# Reading a Nanobody Interface on a SiaC-Family Protein

## The target and its site

The target is a SiaC family regulatory phosphoprotein domain-containing protein from Bacteroidota; the sequence shown may be one domain of it. The binder is a nanobody, a single antibody domain that reaches its target mainly through three loops, CDR1 to CDR3.

Target sequence: MEDLFYEATHSTPGIALNSSTGTIELYGRSIPENAMNVYKPVLNWLDKYSVQPKETTTLNFKIEFFNTSSSKFILQILKKLEELHRQNFEVKVNWFYNDEDILDLAEDYKELVKIPFAFHEAVLK

Starting binder sequence: QVQLVESGGGLVQAGGSLRLSCAASGFTRPINRTYWYRQAPGKEREWVAAIFPFLDVTEYADSVKGRFTISRDNAKNTVYLQMNSLKPEDTAVYYCYVKQGREYWGQGTQVTVSA

Predicted complex (target, then binder):
């Protein structure tokens, strides 16, 4: 299966999906007009990846802020990672934040999915 | 000063209904993730329901599913627990809980369900 890369814009996140390392990275800003168009390719990639996942799958979450429609797709991404974890594959979420509102939202996700989260305070660009 | 104030408790017969309120004041931003817990005499405090307004998710303990509904009024910064088909086993002090920076507990409201 192939890797996917989308460059960040002022309103859409950068997306890097690496099947050979099992690494998913999301960064930048996520305030898209149509969140489905942004995130459906990620969900589809994860469905294909999950057929033969790596022993360890890592999400590096570096989005500076995101809107409500994005938040629901982010939950779907995390739910797909939770399914891998239930199948005894190792899953790690590295959540990078630079303000308390983003951290509060990250804690909502941690409460709703049963996978390991590590929180990292950082300067994000 | 930050406060959570529960109200709406009381004495009700089995099969009856009550609606609890948790009014939040003094928070610098609207409350988000909010929980109801309950504690019967001599027992540990147990989780009952949770609401995640930003994600639009609600969750319930198995013992109350289908009977209790948690909801929120954004304009009033208030969370509700609608309790239907009450049983004597629901008798407890009900607490609202928010973690938003720090942990905040309300004072509790007594619910007593008579046979």
């Amino acid at each position: 299966m192939e890797d996917l890369f989308y460059e960040a814009t002022h309103s859409t996140p950068g997306i890097a999906l690496n099947s050979s390392t099992g690494t998913i990275e999301l960064y930048g800003r996520s305030i898209p007009e149509n969140a489905m168009n942004v995130y459906k390719p990620v969900l589809n990639w994860l469905d294909k990846y999950s057929v033969q996942p790596k022993e360890t799958t890592t999400l590096n979450f570096k989005i500076e802020f995101f809107n409500t429609s994005s938040s629901k797709f982010i939950l779907q991404i995390l739910k797909k990672l939770e399914e891998l974890h239930r199948q005894n594959f190792e899953v790690k979420v590295n959540w990078f934040y630079n303000d308390e509102d983003i951290l509060d939202l990250a804690e909502d996700y941690k409460e709703l999915v049963k996978i390991p989260f590590a929180f990292h305070e950082a300067v994000l660009k | 000063q930050v406060q959570l104030v529960e109200s709406g408790g009381g004495l009700v017969q089995a099969g009856g209904s009550l609606r609890l309120s948790c009014a939040a004041s003094g928070f610098t931003r609207p409350i988000n993730r909010t929980y109801w817990y309950r504690q019967a005499p001599g027992k540990e405090r147990e989780w009952v329901a949770a609401i995640f307004p930003f994600l639009d998710v609600t969750e319930y303990a198995d013992s109350v599913k289908g009977r209790f509904t948690i909801s929120r009024d954004n304009a009033k910064n208030t969370v509700y627990l609608q309790m239907n088909s009450l049983k004597p086993e629901d008798t407890a002090v009900y607490y609202c809980y928010v973690k938003q920076g720090r942990e905040y507990w309300g004072q509790g409201t007594q619910v007593t369900v008579s046979a």

Residues are numbered sequentially along each chain as shown. The site lies mostly on target helices. One stretch is rich in acids (D101, D104, E107, D108, E111), and leucines L75, L105 and L112 offer greasy patches nearby, with K72 and K79 adding positive charge. Every structure and outcome below was computed by a prediction model; none has been tested in the laboratory.

## CDR1 and CDR2 on the helices

The first variant was R29Y + R33K + F52H + V57F. In the starting design, the first baseline, binder R29 formed salt bridges with target D101 and D104, and R33 did so with E107 and D108. F52 packed against D108, E111 and L112, while V57 rested on L112. The variant was expected to reduce affinity sharply, so the baseline stayed. The model could not place it reliably, leaving no new contacts to read. One possible factor is that histidine is more polar than the phenylalanine it replaced, but four edits together cannot be separated.

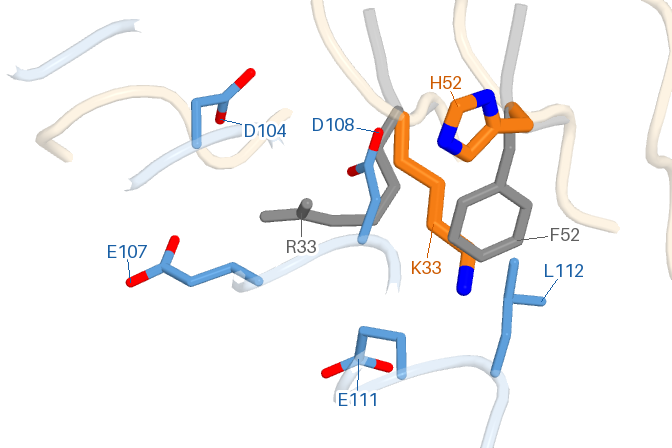
R33K and F52H laid onto the earlier design's pose, near target D104, E107, D108, E111 and L112; old side chains are gray, new ones orange and target residues blue. Each close-up shows one of several predicted models, with close polar atoms joined by dashes; only those that persist from model to model count as bonds in the text.

The next variant carried V57I alone, at the CDR2 position touching target L112. Predicted affinity was essentially unchanged, and the baseline was kept. I57 still packed on L112, though binder L55 lost its contact with D108. Valine and isoleucine are both greasy and similar in shape, which probably explains the small effect.

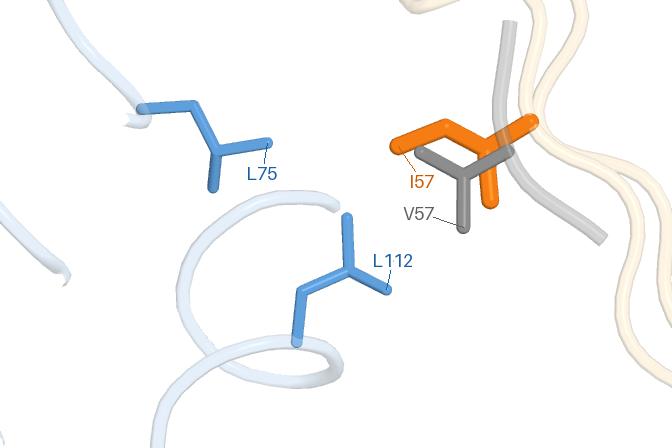
V57I beside target L75 and L112.

D56H + V57I came next. Binder D56 had formed a salt bridge with target K72, and V57 again sat on L112. The model expected affinity to hold about level, so neither edit was carried forward. H56 made only marginal contact with T68, I57 kept L112, and L55 no longer packed on S71. Since V57I alone had also been neutral, the D56–K72 salt bridge probably contributed little here.

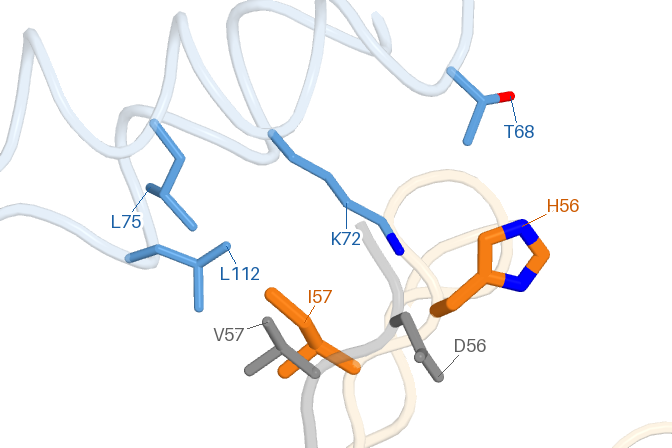
D56H and V57I, with target T68, K72, L75 and L112.

## The tip of CDR2 and its flanks

The variant F54K changed one residue at the tip of CDR2, where F54 had packed on target F66, S71 and L105. It was expected to enhance affinity and became the new baseline. K54 formed a salt bridge with D104 and still packed on L105, while L55 lost its contact with S71. The likely gain was a positive charge placed beside an acid.

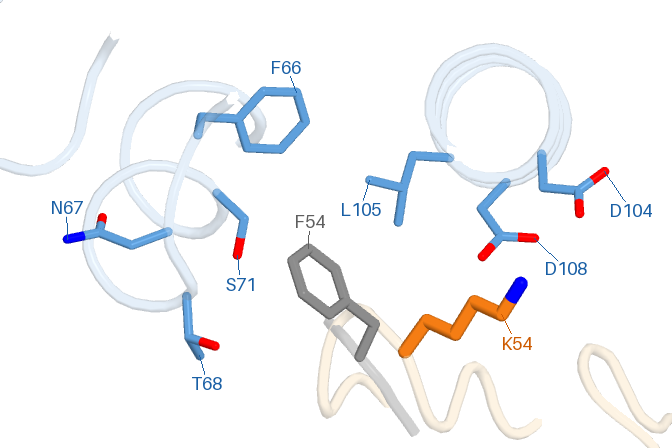
F54K among target F66, N67, T68, S71, D104, L105 and D108.

R29Y + V57F was then built on the K54 baseline. There, R29 held a salt bridge with target D104, and V57 packed on L112. The variant was much less likely to bind, by the model, and was set aside. Y29 found no lasting contact, F57 reached both L75 and L112, and binder E59 lost its packing on L112. Tyrosine cannot replace arginine's positive charge, which may have mattered, though the share of each edit is unknown.

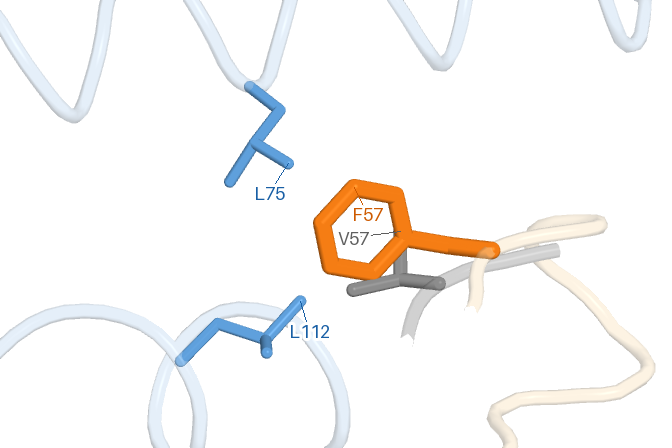
V57F beside target L75 and L112.

## The center: positions 33, 52 and 55

R33K + F52N changed two neighboring contacts. R33 had packed on target D108 and E111 and formed a salt bridge with D108; F52 had covered D108, E111 and L112. A large drop in affinity was predicted, and the baseline stood. No trustworthy placement emerged. Asparagine is smaller and more polar than phenylalanine, so lost greasy surface is a reasonable suspicion, but R33K may have contributed.

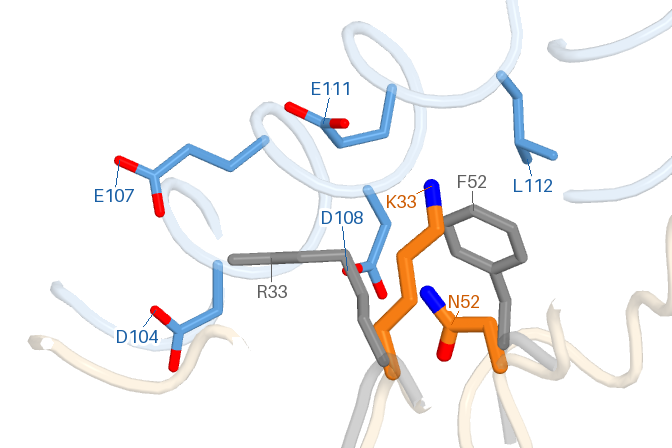
R33K and F52N laid onto the earlier design's pose, near target D104, E107, D108, E111 and L112.

In R33K + L55D, the same arginine was changed along with L55, which had packed on target D108 and Y109. By the model, this variant was far less likely to bind, and neither edit was kept. Again the placement was unreliable. D55 would put a negative charge near the acidic D108, a plausible source of repulsion, although the pair was not separated.

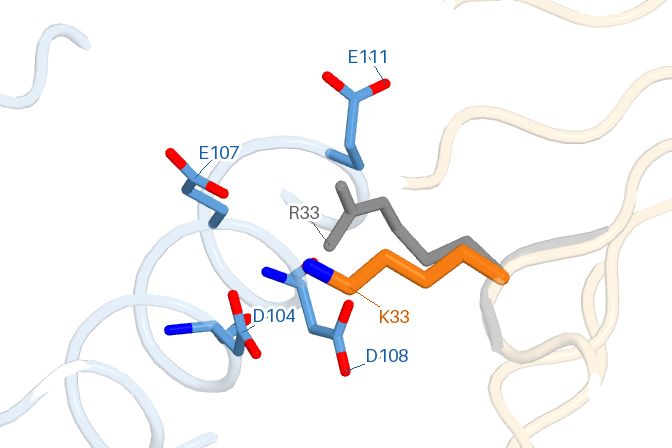
R33K laid onto the earlier design's pose, near target D104, E107, D108 and E111.

R29N + F52V followed. R29 had its salt bridge with target D104, and F52 its packing on D108, E111 and L112. Predicted affinity fell steeply, leaving the baseline in place. The model offered no dependable pose. Valine is greasy but much smaller than phenylalanine, so it may have filled the site poorly; the loss of charge at position 29 is another candidate.

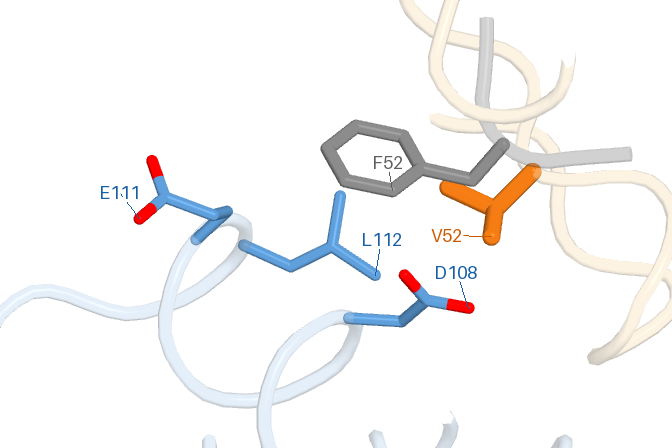
F52V near target D108, E111 and L112.

L55N tested position 55 by itself, replacing the leucine that touched target D108 and Y109. The variant was expected to reduce affinity greatly, and L55 remained. The binder could no longer be placed with confidence. With only one edit, the predicted loss belongs to this substitution, probably because asparagine is polar where leucine was greasy.

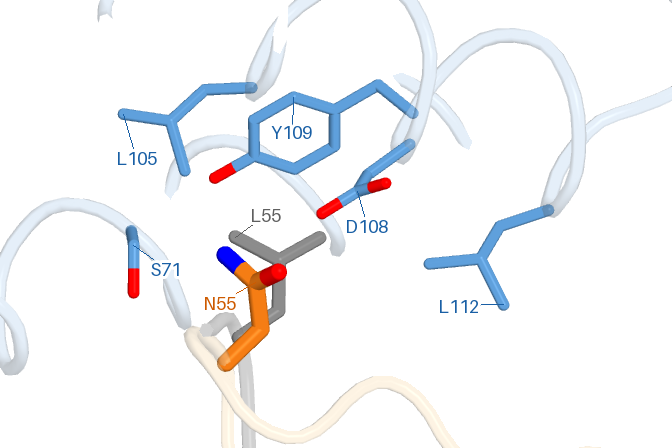
L55N laid onto the earlier design's pose, near target S71, L105, D108, Y109 and L112.

## The tip and the edge

K54D + V57I returned to the end of CDR2. K54 had its salt bridge with target D104 and its packing on L105; V57 touched L112. The variant was less likely to bind, by the model, and the baseline did not change. D54 lay close to D108, acid near acid, and binder N32 lost its hydrogen bond to D108. These losses outweighed new contacts: I57 packed on L75 as well as L112, and L55 touched F66 and S71, with a backbone hydrogen bond to S71. Charge repulsion from D54 is the likeliest reason, since V57I had been neutral in the starting design.

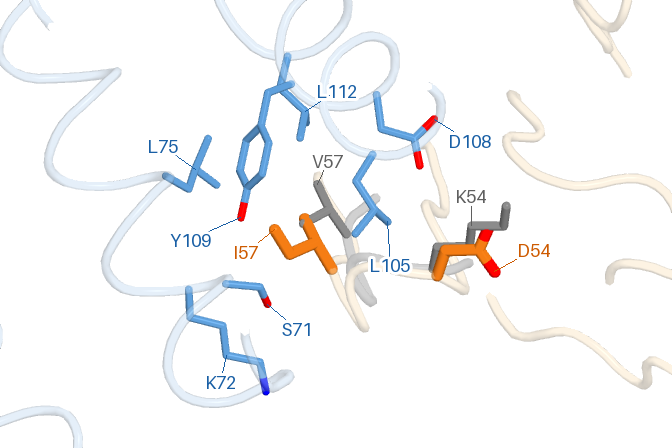
K54D and V57I, with target S71, K72, L75, L105, D108, Y109 and L112.

R29I + F52M removed the salt bridge from R29 to target D104 and altered F52, which packed on D108, E111 and L112. Affinity was expected to fall severely, so both edits were dropped. I29 had no steady partner, and M52 kept D108 and L112 but not E111. N32 lost its hydrogen bond to D108, R33 its packing on E111, and V57 its contact with L112. New contacts from L55 to S71, D56 to T68 and E59 to L75 did not compensate. Methionine lacks phenylalanine's aromatic ring, which may have weakened the center.

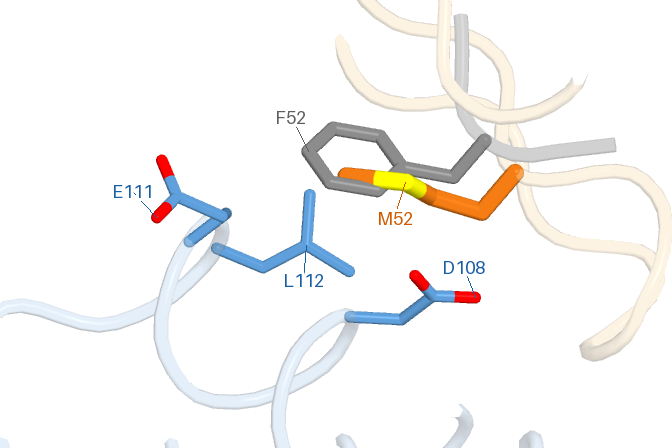
F52M near target D108, E111 and L112.

## Both loops together

N32E + Y35F + F52T + V57F spanned CDR1 and CDR2. N32 had a hydrogen bond to target D108, Y35 one to E111, F52 packed on D108, E111 and L112, and V57 on L112. The model rated this variant much less likely to bind, and the baseline survived. It gave no reliable pose. E32 would bring negative charge toward an acidic surface, one plausible problem among four edits.

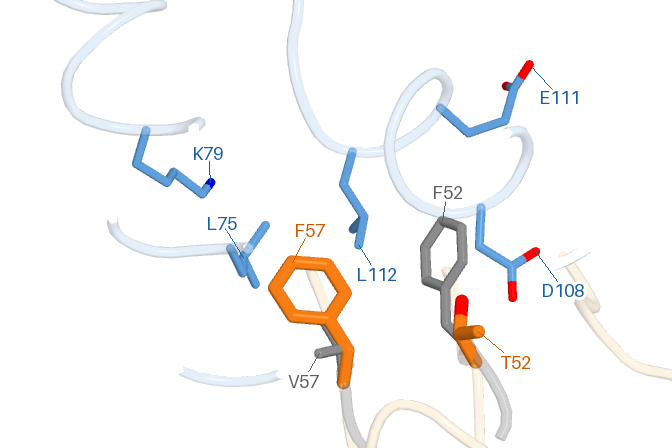
F52T and V57F laid onto the earlier design's pose, near target L75, K79, D108, E111 and L112.

N32D + R33G + F52Y + L55F changed four contact residues. N32 and R33 had both engaged target D108, with R33 also on E111; F52 had covered D108, E111 and L112, and L55 had packed on D108 and Y109. A very large loss of affinity was predicted, and nothing was carried forward. The binder moved to another part of the target: D32 packed on H120 and E121, Y52 on F96 and H120, and F55 on K92, P116, F117 and A118, while G33 had only slight contact with E121. Glycine has no side chain to replace arginine's charge, which may have helped to release the original site.

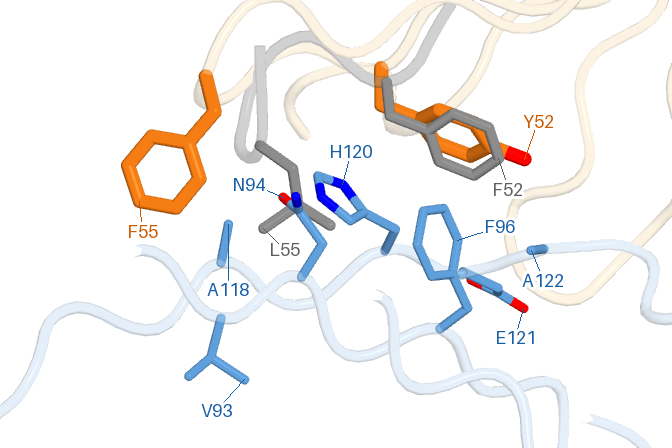
L55F and F52Y, with the old binder laid onto the new pose, near target V93, N94, F96, A118, H120, E121 and A122.

## CDR2 with CDR3

P53S + D56H + V57I + R102S combined three CDR2 edits with one in CDR3. On this baseline P53, D56 and R102 had no steady target contact, while V57 packed on target L112. The variant was expected to enhance affinity and became the baseline. H56 packed on T68, and I57 on L75 and L112. R33 gained a hydrogen bond to the backbone of E107; L55 gained packing on F66 and a backbone hydrogen bond to S71. E59 lost L112, and S53 and S102 stayed without contacts. Isoleucine's extra greasy bulk may have helped at L75, but the four edits cannot be ranked.

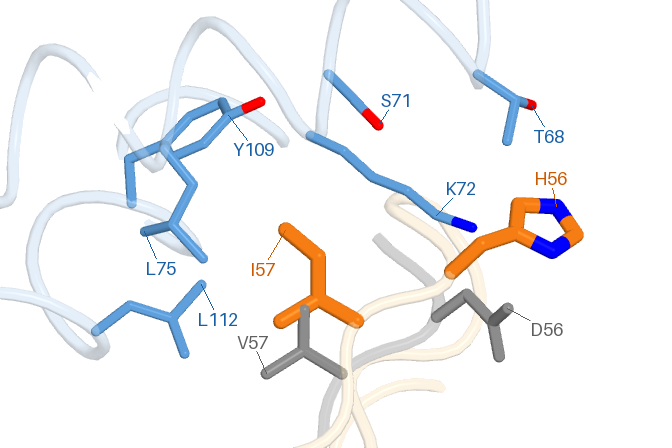
D56H and V57I, with target T68, S71, K72, L75, Y109 and L112.

R29F + Q100D altered CDR1 and CDR3 at positions that no longer had steady target contacts. The model judged the variant more likely to bind, and both edits joined the baseline. Neither F29 nor D100 made a lasting contact, so the interface does not explain the improvement.

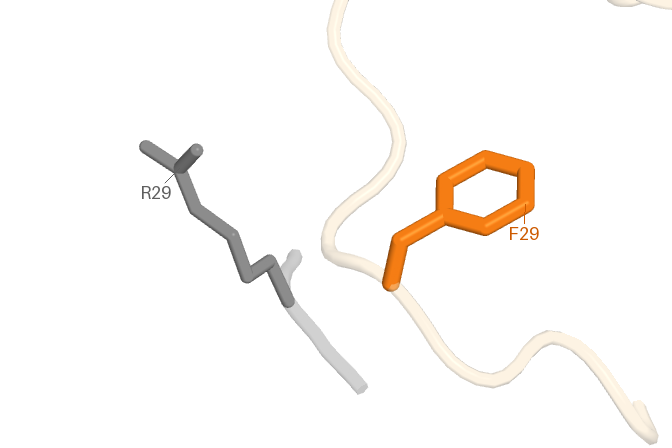
R29F, with no target residue close enough to be drawn.

## R33 and its neighbors

R33A + F52L + K54Q + L55F changed four contact residues. R33 now had salt bridges with target D108 and E111 and a hydrogen bond to the E107 backbone. F52 packed on D108, E111 and L112, K54 held D104, and L55 covered F66, L105, D108 and Y109, with its backbone bonded to S71. Affinity was expected to drop drastically, so all four originals were retained. The variant had no dependable placement. Alanine and glutamine carry no positive charge, and losing two such charges beside acids could explain much of this.

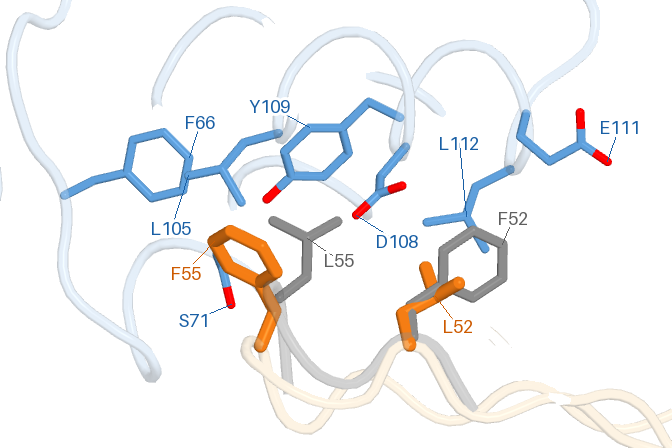
F52L and L55F laid onto the earlier design's pose, near target F66, S71, L105, D108, Y109, E111 and L112.

R33N then changed that arginine alone, with the same contacts to target E107, D108 and E111 at stake. The variant was expected to reduce affinity, and R33 was kept. N33 made a hydrogen bond to D108 but no salt bridges. E59 gained packing on L112, while I57 lost Y109. Asparagine is shorter and uncharged, a likely reason for the loss.

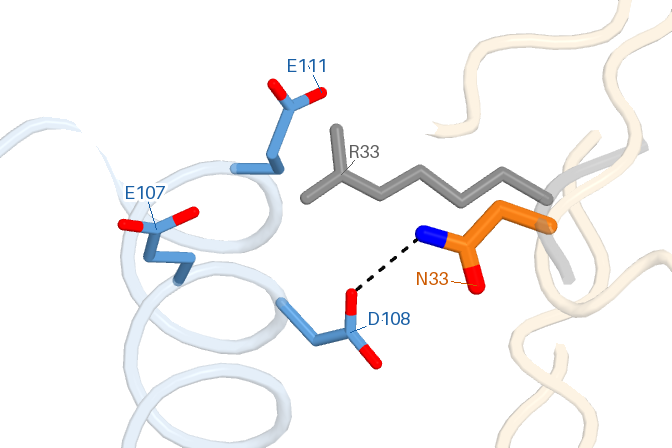
R33N near target E107, D108 and E111.

## The whole complex

The overall best was the baseline carrying R29F, P53S, F54K, D56H, V57I, Q100D and R102S. It was predicted to bind far better than the starting design.

Final binder sequence: QVQLVESGGGLVQAGGSLRLSCAASGFTFPINRTYWYRQAPGKEREWVAAIFSKLHITEYADSVKGRFTISRDNAKNTVYLQMNSLKPEDTAVYYCYVKDGSEYWGQGTQVTVSA

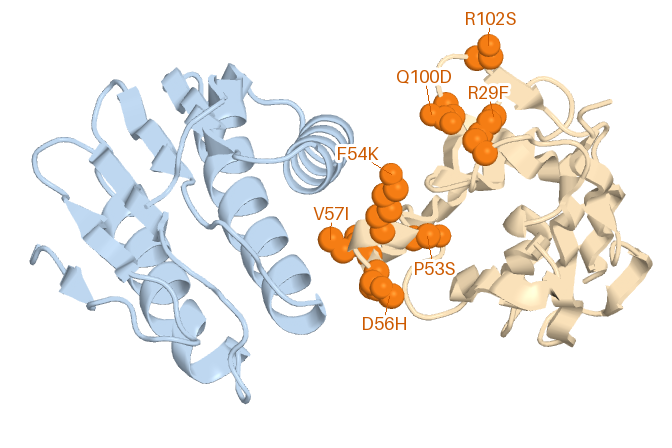
The whole final complex, target pale blue and binder pale orange, with side chains that differ from the start as orange spheres.

## What this target wants from a binder

The predictions favor positive charge against the acidic helix. Arginine at position 33 met E107, D108 and E111, and R33N alone was expected to cost affinity; lysine, glycine and alanine appeared only in weaker combinations. At position 54, lysine paired with D104 and F54K alone was favorable, whereas aspartate and glutamine came in weaker variants alongside other edits.

Between these charges, the site favors greasy side chains. Leucine at position 55 is well supported by the single edit L55N. Phenylalanine at position 52 was never bettered, but every replacement came with other edits, so its importance is likely rather than isolated. Position 57 accepted valine or isoleucine against L112; phenylalanine appeared there only in poor combinations.

N32 and Y35 add hydrogen bonds to D108 and E111 and are sensible to keep, though neither was tested alone. Position 56 tolerated aspartate or histidine. Position 29 is less certain: its salt bridge was not kept in the final design, and the benefit seen with R29F came together with Q100D.

The main thing to avoid is negative charge facing the acidic helix: acids at positions 32, 54 and 55 all appeared in variants predicted to be weaker, always with other edits. Small or polar replacements in the greasy center also look risky.